Student: Which surface of the target does the binder cover?

Tutor: A mostly helical patch on a STAS domain-containing protein from an unclassified Marinomonas, where hydrophobic side chains lie among charged and polar ones. A model estimates every structure and binding effect here, and nothing is measured.

Student: The target sequence is: MMVLAEQERMICVKGDYTPTDLMGFHAQLDQCLAGLSKPKDLDLTHLQGSDSGLITLLLSFQRHANENQWQVKLINASDGIKGLIELSQLNEFFTLVEEDKPSLSSSL

The starting binder, a nanobody numbered sequentially along its chain, is: DVQLVESGGGLVQPGGSLRLSCAASESTISTYILAWYRQGPGEQRELVAVIGKEGGIFYADSVKGRFTISRDNAKNMVYLLMSNLRPEDTAVYYCNRFGRKPWGQGTQVTVSS

The two are predicted to dock like this:
Amino acid sequence: MMVLAEQERMICVKGDYTPTDLMGFHAQLDQCLAGLSKPKDLDLTHLQGSDSGLITLLLSFQRHANENQWQVKLINASDGIKGLIELSQLNEFFTLVEEDKPSLSSSL
Amino acid sequence: DVQLVESGGGLVQPGGSLRLSCAASESTISTYILAWYRQGPGEQRELVAVIGKEGGIFYADSVKGRFTISRDNAKNMVYLLMSNLRPEDTAVYYCNRFGRKPWGQGTQVTVSS
């Protein structure tokens, strides 16, 4: 089951992709995006699964950013997701980045 | 902004085929990422297919294997060839530059026995 958590600089997607969750989760993502007043990156560090349904979600995220003229990144996409993007030649649609601790890295 | 005009919709029986066209009025489309979306009665607009400027193509699972997106940059045209149509494919179909407003008028596709 996929879970969405909005943070200050990113939206985090966690859990396991399943086709039965897609419609409900897509609606949650769209509602979250509609409420944004500033750009946020999409953090995929803890997302399991790789399916064409996930690509549809990523395109929805990217389309929303483009409509607002925001520059956004997909952070820590799994090898499966990267493979689907490469195989479909969709690299031109996305900015893929690798980060060690995308949510918080402060130390005292 | 490039104006994109959709055409080719109509009434078709289940299992039938249609070819939708999308014409750009003034600009070359060779530098654009172009997409077909659809919106059924009471539904949100959903992605059907997208074609990149460098040859990337993606189809929604619901249409994969039945629909074919293509582009003709010399004619400033994008096409959606729809085969084996189902009642669930009934919608207004929109051609759009990926991530840009405004939307066109769309073209109605109705799949009914």

How do they meet?

Tutor: The binder's I33, V50 and F98 surround target F93, while its F58 lies across target S52, I55, T56, L59 and L90. Binder K53 forms a salt bridge with target E92, and binder Y37 and N96 hydrogen-bond to target R63. This design is the initial running best, and each trial makes replacements in whichever binder then holds that place.

Student: What is the net effect of I33->V with F98->W?

Tutor: A large predicted loss, with no dependable placement of the binder. I33 in CDR1 and F98 in CDR3 both rest against target F93, and F98 also meets target L59, Q62 and R63. Valine may leave a gap, or tryptophan may crowd the site.

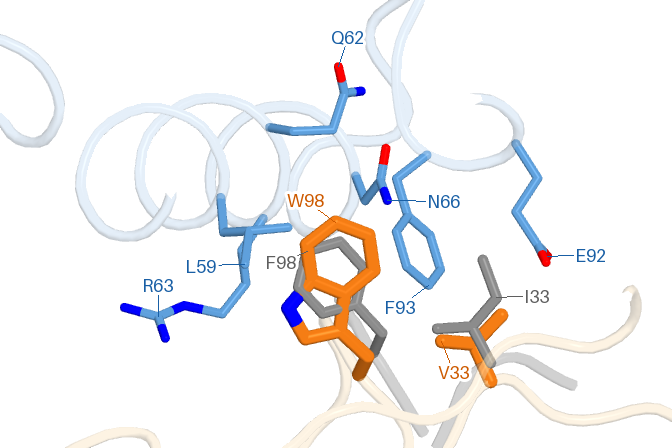
I33->V and F98->W near target L59, R63 and F93, with old side chains gray, new ones orange and target residues blue. Throughout, dashed lines are the polar contacts of just the one model drawn; a bond that most other predictions lack is treated as absent in the text.

Student: Does the binder attach better after R100->L and K101->A?

Tutor: No, it is predicted to attach less well. In CDR3, R100 grazes target R63, N66 and E67, whereas leucine grazes only N66. Alanine gives up K101's contact with target E67, and binder N96 loses its hydrogen bond to target R63. Removing positive charge near a glutamate may contribute.

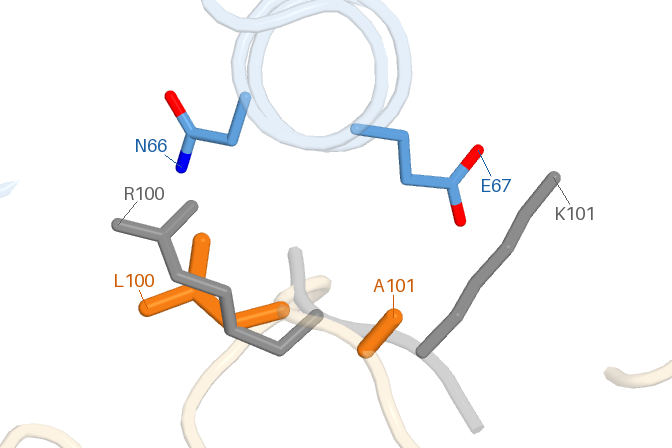
R100->L and K101->A near target N66 and E67.

Student: Characterise the outcome of G56->Y with I57->V.

Tutor: Severely impaired binding in the model, which cannot position this variant reliably. In CDR2, G56 skims target S88, Q89, L90 and E92, and I57 hydrogen-bonds to target S88, backbone to backbone. Valine could keep such a bond, so the bulky tyrosine is the likelier cause.

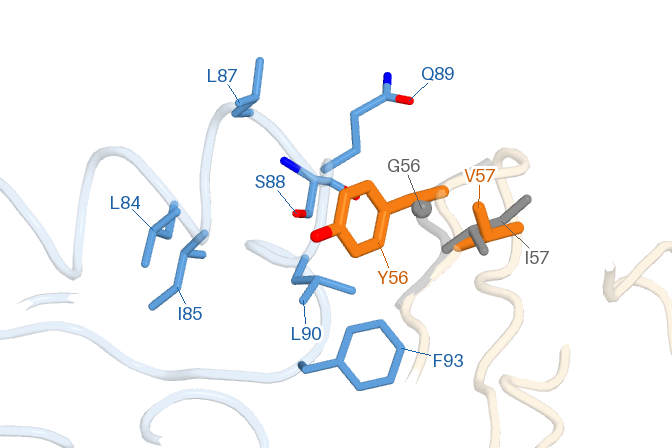
G56->Y and I57->V near target S88, Q89 and L90, laid onto the earlier pose.

Student: What do I57->N and F58->N do overall?

Tutor: Predicted binding drops sharply, and the docking becomes uncertain. F58 in CDR2 covers a patch including target I55, L59 and L90. A small, polar asparagine probably covers those hydrocarbon side chains poorly, though the neighbouring replacement may matter too.

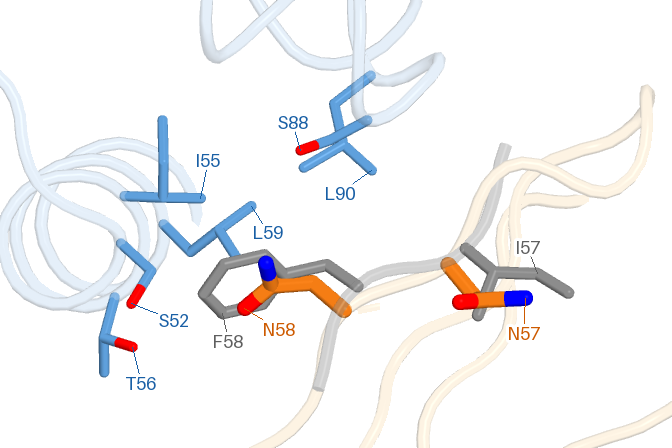
I57->N and F58->N near target I55, L59, S88 and L90.

Student: Is attachment stronger with G52->P and K53->R?

Tutor: No, it is expected to be far weaker, with no trustworthy complex. Binder G52 lies lightly against target E92 and F93. Arginine keeps the charge K53 uses to pair with target E92, so suspicion falls on proline, which adds bulk and restricts the CDR2 backbone.

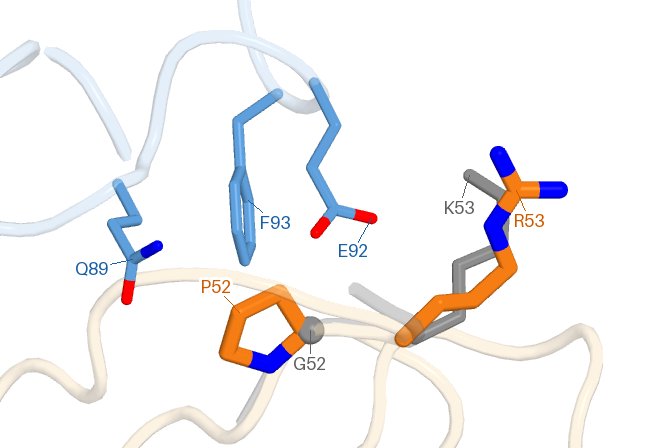
G52->P and K53->R near target E92 and F93, laid onto the earlier pose.

Student: How does K53->R with F58->H turn out?

Tutor: Predicted binding improves, making this the running best. R53 keeps the salt bridge and backbone hydrogen bond to target E92. H58 covers the same patch as phenylalanine and adds a hydrogen bond to target T56, plausibly because its ring carries polar nitrogens.

Elsewhere, binder F98 gains a backbone hydrogen bond to target N66, while hydrogen bonds from binder Y37 and N96 to target R63, and from binder G99 to target E67, disappear. Neither replacement can take sole credit.

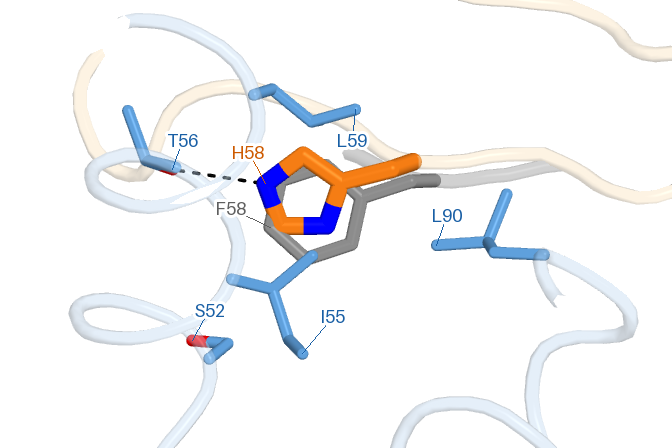
F58->H near target S52, I55, T56, L59 and L90.

Student: What is the net result of G56->Q and G99->N?

Tutor: A steep computed loss, leaving the binder's position unresolved. G56 brushes target S88, Q89 and L90, and G99 in CDR3 brushes target R63, N66 and E67. Either site may lack room for a side chain or need glycine's backbone freedom.

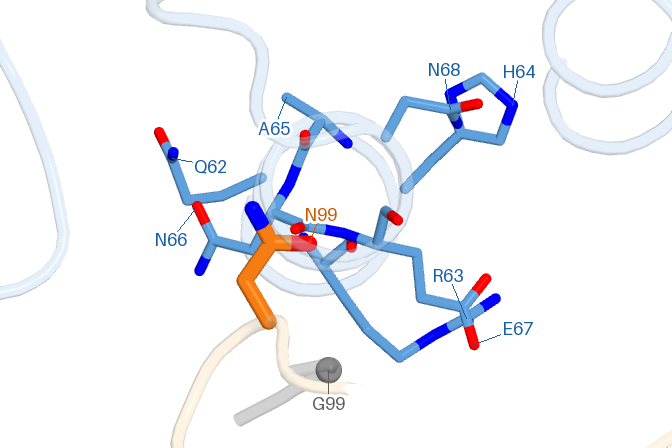
G99->N near target R63, N66 and E67, laid onto the earlier pose.

Student: Do G52->S and G56->E help it attach?

Tutor: No, modelled attachment is much poorer, without a credible arrangement. Both CDR2 glycines sit beside the target's stretch from S88 to F93. New side chains may crowd it, and glutamate also brings negative charge toward target E92.

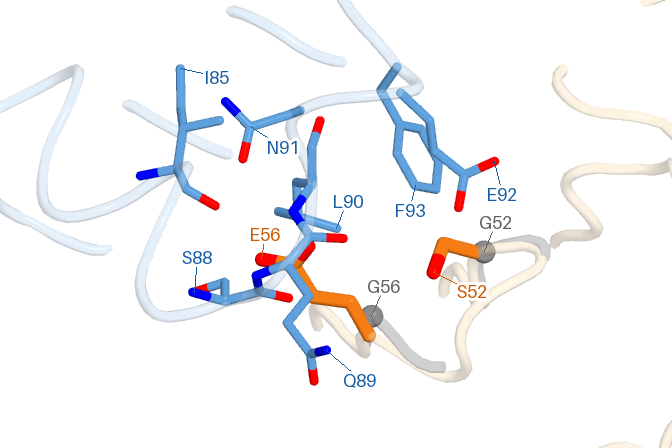
G52->S and G56->E near target S88, Q89, E92 and F93, laid onto the earlier pose.

Student: Describe the outcome of G52->N with G99->T.

Tutor: Heavily impaired binding is predicted, and no convincing fit emerges. These glycines make only faint contact, G52 by target F93 and G99 by target N66, but faint contact need not mean spare room. Which replacement does the harm remains open.

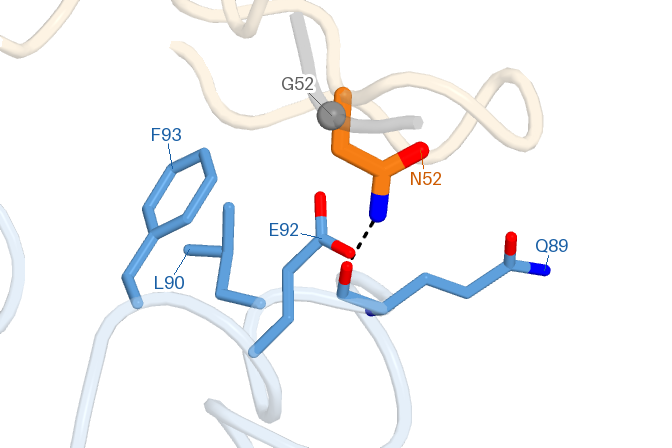
G52->N near target L90, E92 and F93.

Student: What does H58->M alone do?

Tutor: It causes a large predicted loss, and the model cannot settle on a complex. Methionine is hydrophobic but flexible, and is a poor substitute for histidine's hydrogen bonding to target T56. Since phenylalanine manages without that bond and the asparagine variant fares badly, this patch seems to prefer a flat ring.

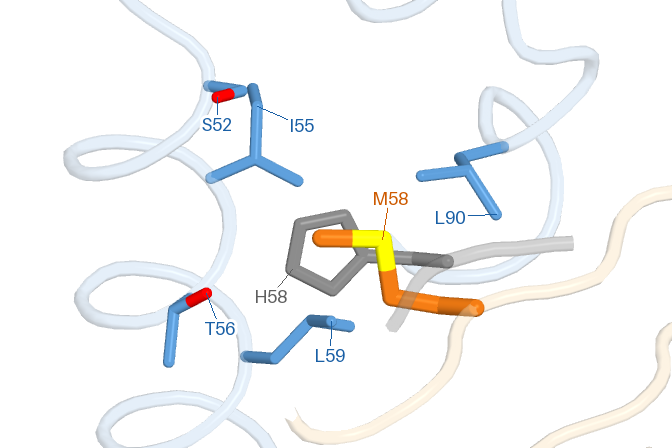
H58->M near target I55, T56, L59 and L90.

Student: Does it hold on better with G52->Q and R53->G?

Tutor: No, far less well by prediction, with its orientation in doubt. Glycine cannot form R53's salt bridge to target E92, and glutamine adds bulk next to target F93. Either could be responsible.

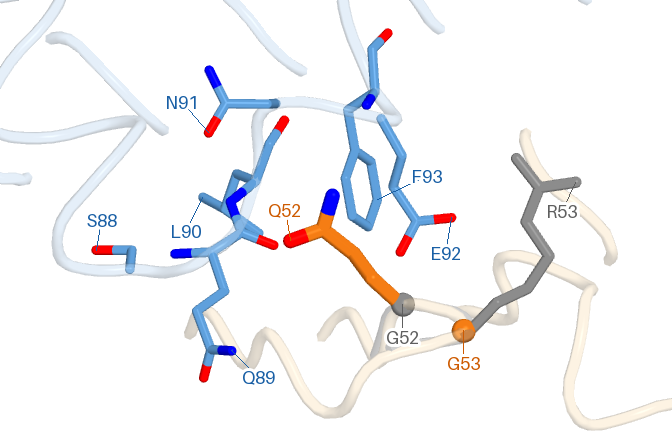
G52->Q and R53->G near target E92 and F93, laid onto the earlier pose.

Student: Characterise R53->I with G99->F.

Tutor: Modelled binding is greatly impaired, and no reliable geometry is found. Isoleucine offers no polar side chain to target E92, while phenylalanine puts a large ring where glycine just reaches target R63, N66 and E67. Their effects cannot be separated.

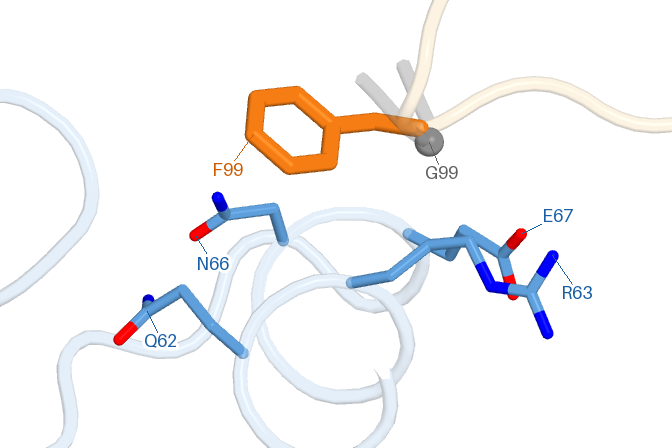
G99->F near target Q62, R63, N66 and E67.

Student: What is the net effect of I33->L?

Tutor: A large predicted gain, and this becomes the running best. Both side chains lean on target E92 and F93, so the contacts alone do not explain it. Leucine branches farther from the backbone and may fit the target's aromatic ring more snugly.

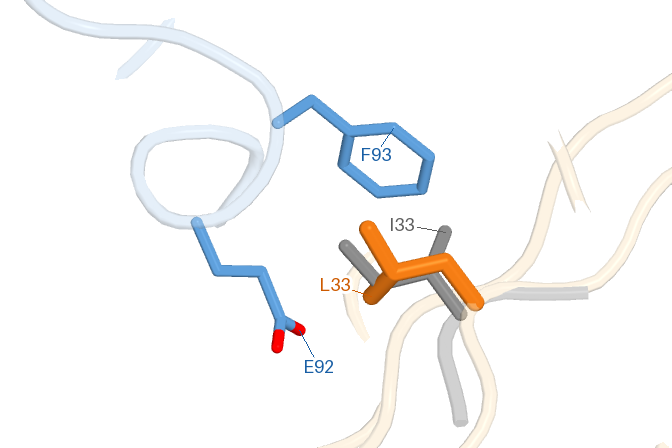
I33->L near target E92 and F93.

Student: Does E54->K strengthen attachment?

Tutor: No, it is predicted to be about as before, so E54 stays. Either residue at this CDR2 position only skirts target Q89 and E92. The side chain is probably too peripheral for reversing its charge to matter.

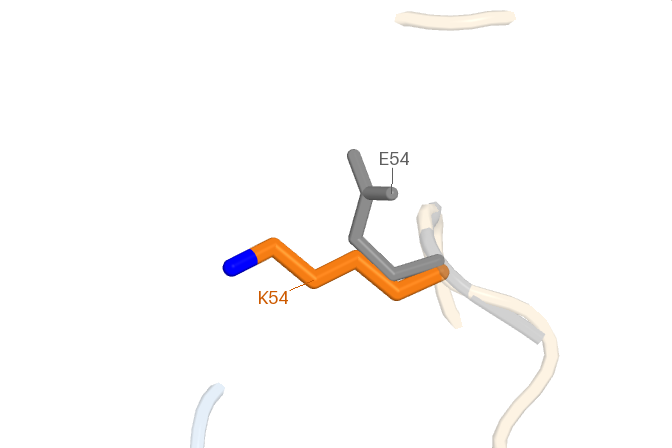
E54->K, with no target residue close enough to be drawn.

Student: What is the outcome of G52->F?

Tutor: Drastically impaired binding in the prediction, with no clear docking. This trial isolates binder position 52. A ring apparently cannot be accommodated beside target E92 and F93, which fits the poor showing of every paired replacement of this glycine.

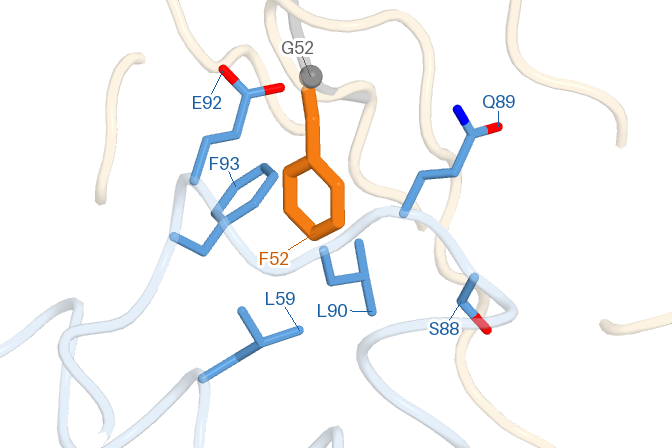
G52->F near target L90, E92 and F93, laid onto the earlier pose.

Student: What comes of G52->D with F98->Y?

Tutor: A major computed loss, and the binder's placement is unreliable. Aspartate replaces that same glycine and sets a negative charge by target E92. Tyrosine adds a hydroxyl where F98 meets target L59, Q62, R63 and F93, but position 52 could account for the whole loss.

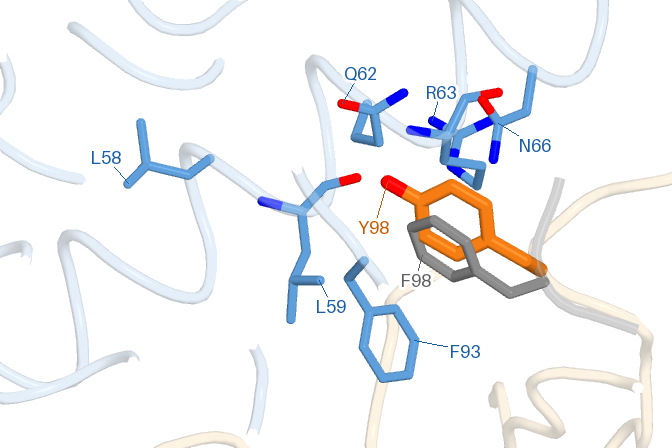
F98->Y near target L59, Q62, R63 and F93, laid onto the earlier pose.

Student: Is the binder held more firmly after R53->S and I57->M?

Tutor: No, about as firmly in the model, so neither is kept. Serine trades the salt bridge to target E92 for a hydrogen bond and retains the backbone one. M57 preserves the backbone bond to target S88, and binder W103 gains a hydrogen bond to target E67. The salt bridge thus looks dispensable in this combination.

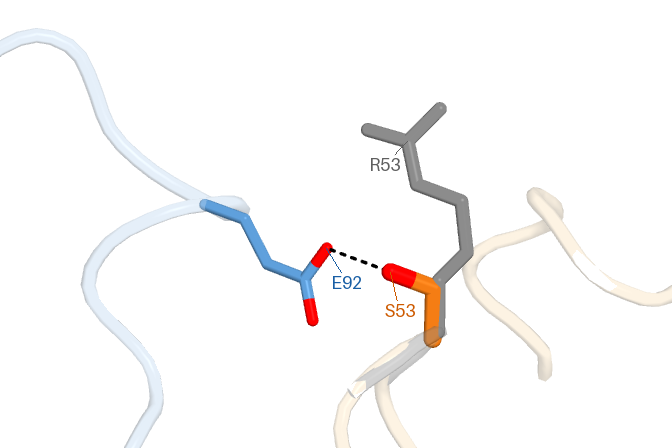
R53->S near target E92.

Student: Describe the result of G56->A.

Tutor: Predicted binding is badly impaired, with no dependable complex. Adding just a methyl group near target S88, Q89 and L90 is enough. The loop probably needs a very close approach or a backbone shape that favors glycine, consistent with the tyrosine, glutamine and glutamate variants.

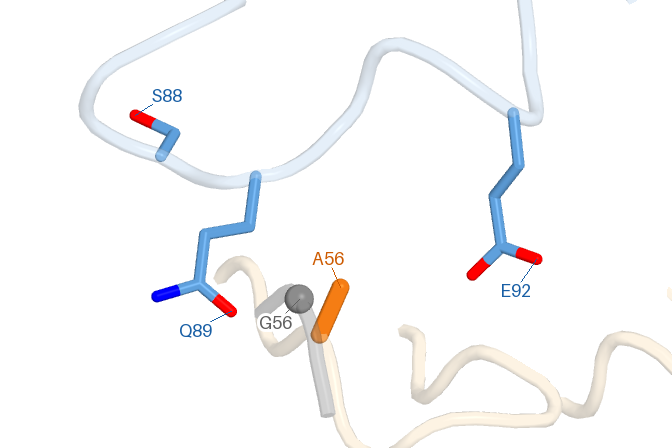
G56->A near target S88, Q89 and E92.

Student: What is the net effect of F98->L with R100->Y?

Tutor: A predicted gain, so both enter the running best. L98 keeps contact with target F93 and has a backbone hydrogen bond to target N66, but no longer presses against target L59, Q62 and R63. Where R100 just brushes target E67, Y100 lies against target N66 and hydrogen-bonds to it. That attachment may outweigh the lost contacts, though neither replacement is tested alone.

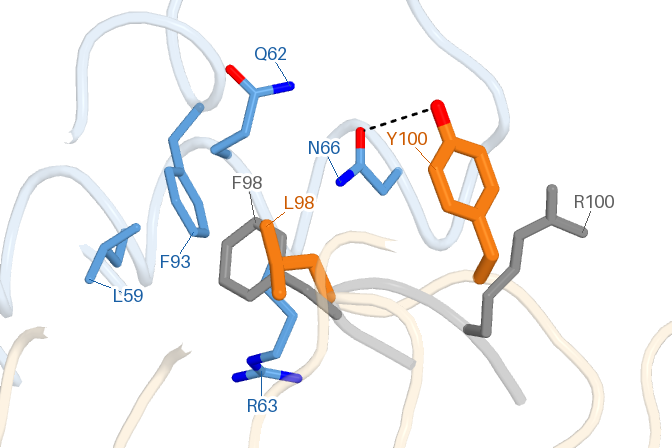
F98->L and R100->Y near target L59, R63, N66 and F93.

Student: Which design is best overall?

Tutor: The one carrying I33->L, K53->R, F58->H, F98->L and R100->Y. It is predicted to bind far better than the start, with a confidently modelled interface.

Its sequence is: DVQLVESGGGLVQPGGSLRLSCAASESTISTYLLAWYRQGPGEQRELVAVIGREGGIHYADSVKGRFTISRDNAKNMVYLLMSNLRPEDTAVYYCNRLGYKPWGQGTQVTVSS

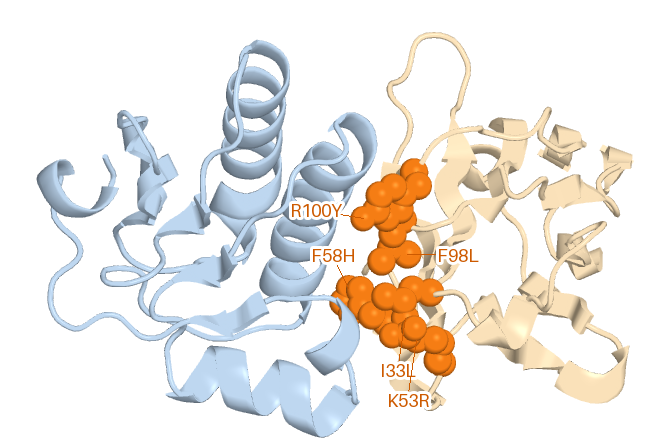
The whole final complex, with the target pale blue, the binder pale orange and side chains that differ from the start as orange spheres.

Student: What does this target want from a binder?

Tutor: The predictions favor hydrophobic side chains around target F93, from binder L33, V50 and L98, with leucine at 33 the clearest single gain. They favor a flat ring at binder 58 over target I55, L59 and L90, with histidine also bonding to target T56. Target E92 suits a hydrogen-bond donor at binder 53, not necessarily charged, and target N66 appears to suit tyrosine at binder 100. Framework residues Y37 and L47 cover target R63 and L59.

The predictions argue against replacing binder G52 or G56, or putting methionine at 58. More tentatively, since the evidence comes from paired replacements, they favor keeping binder G99 and K101 and avoiding rings larger than phenylalanine's at 98.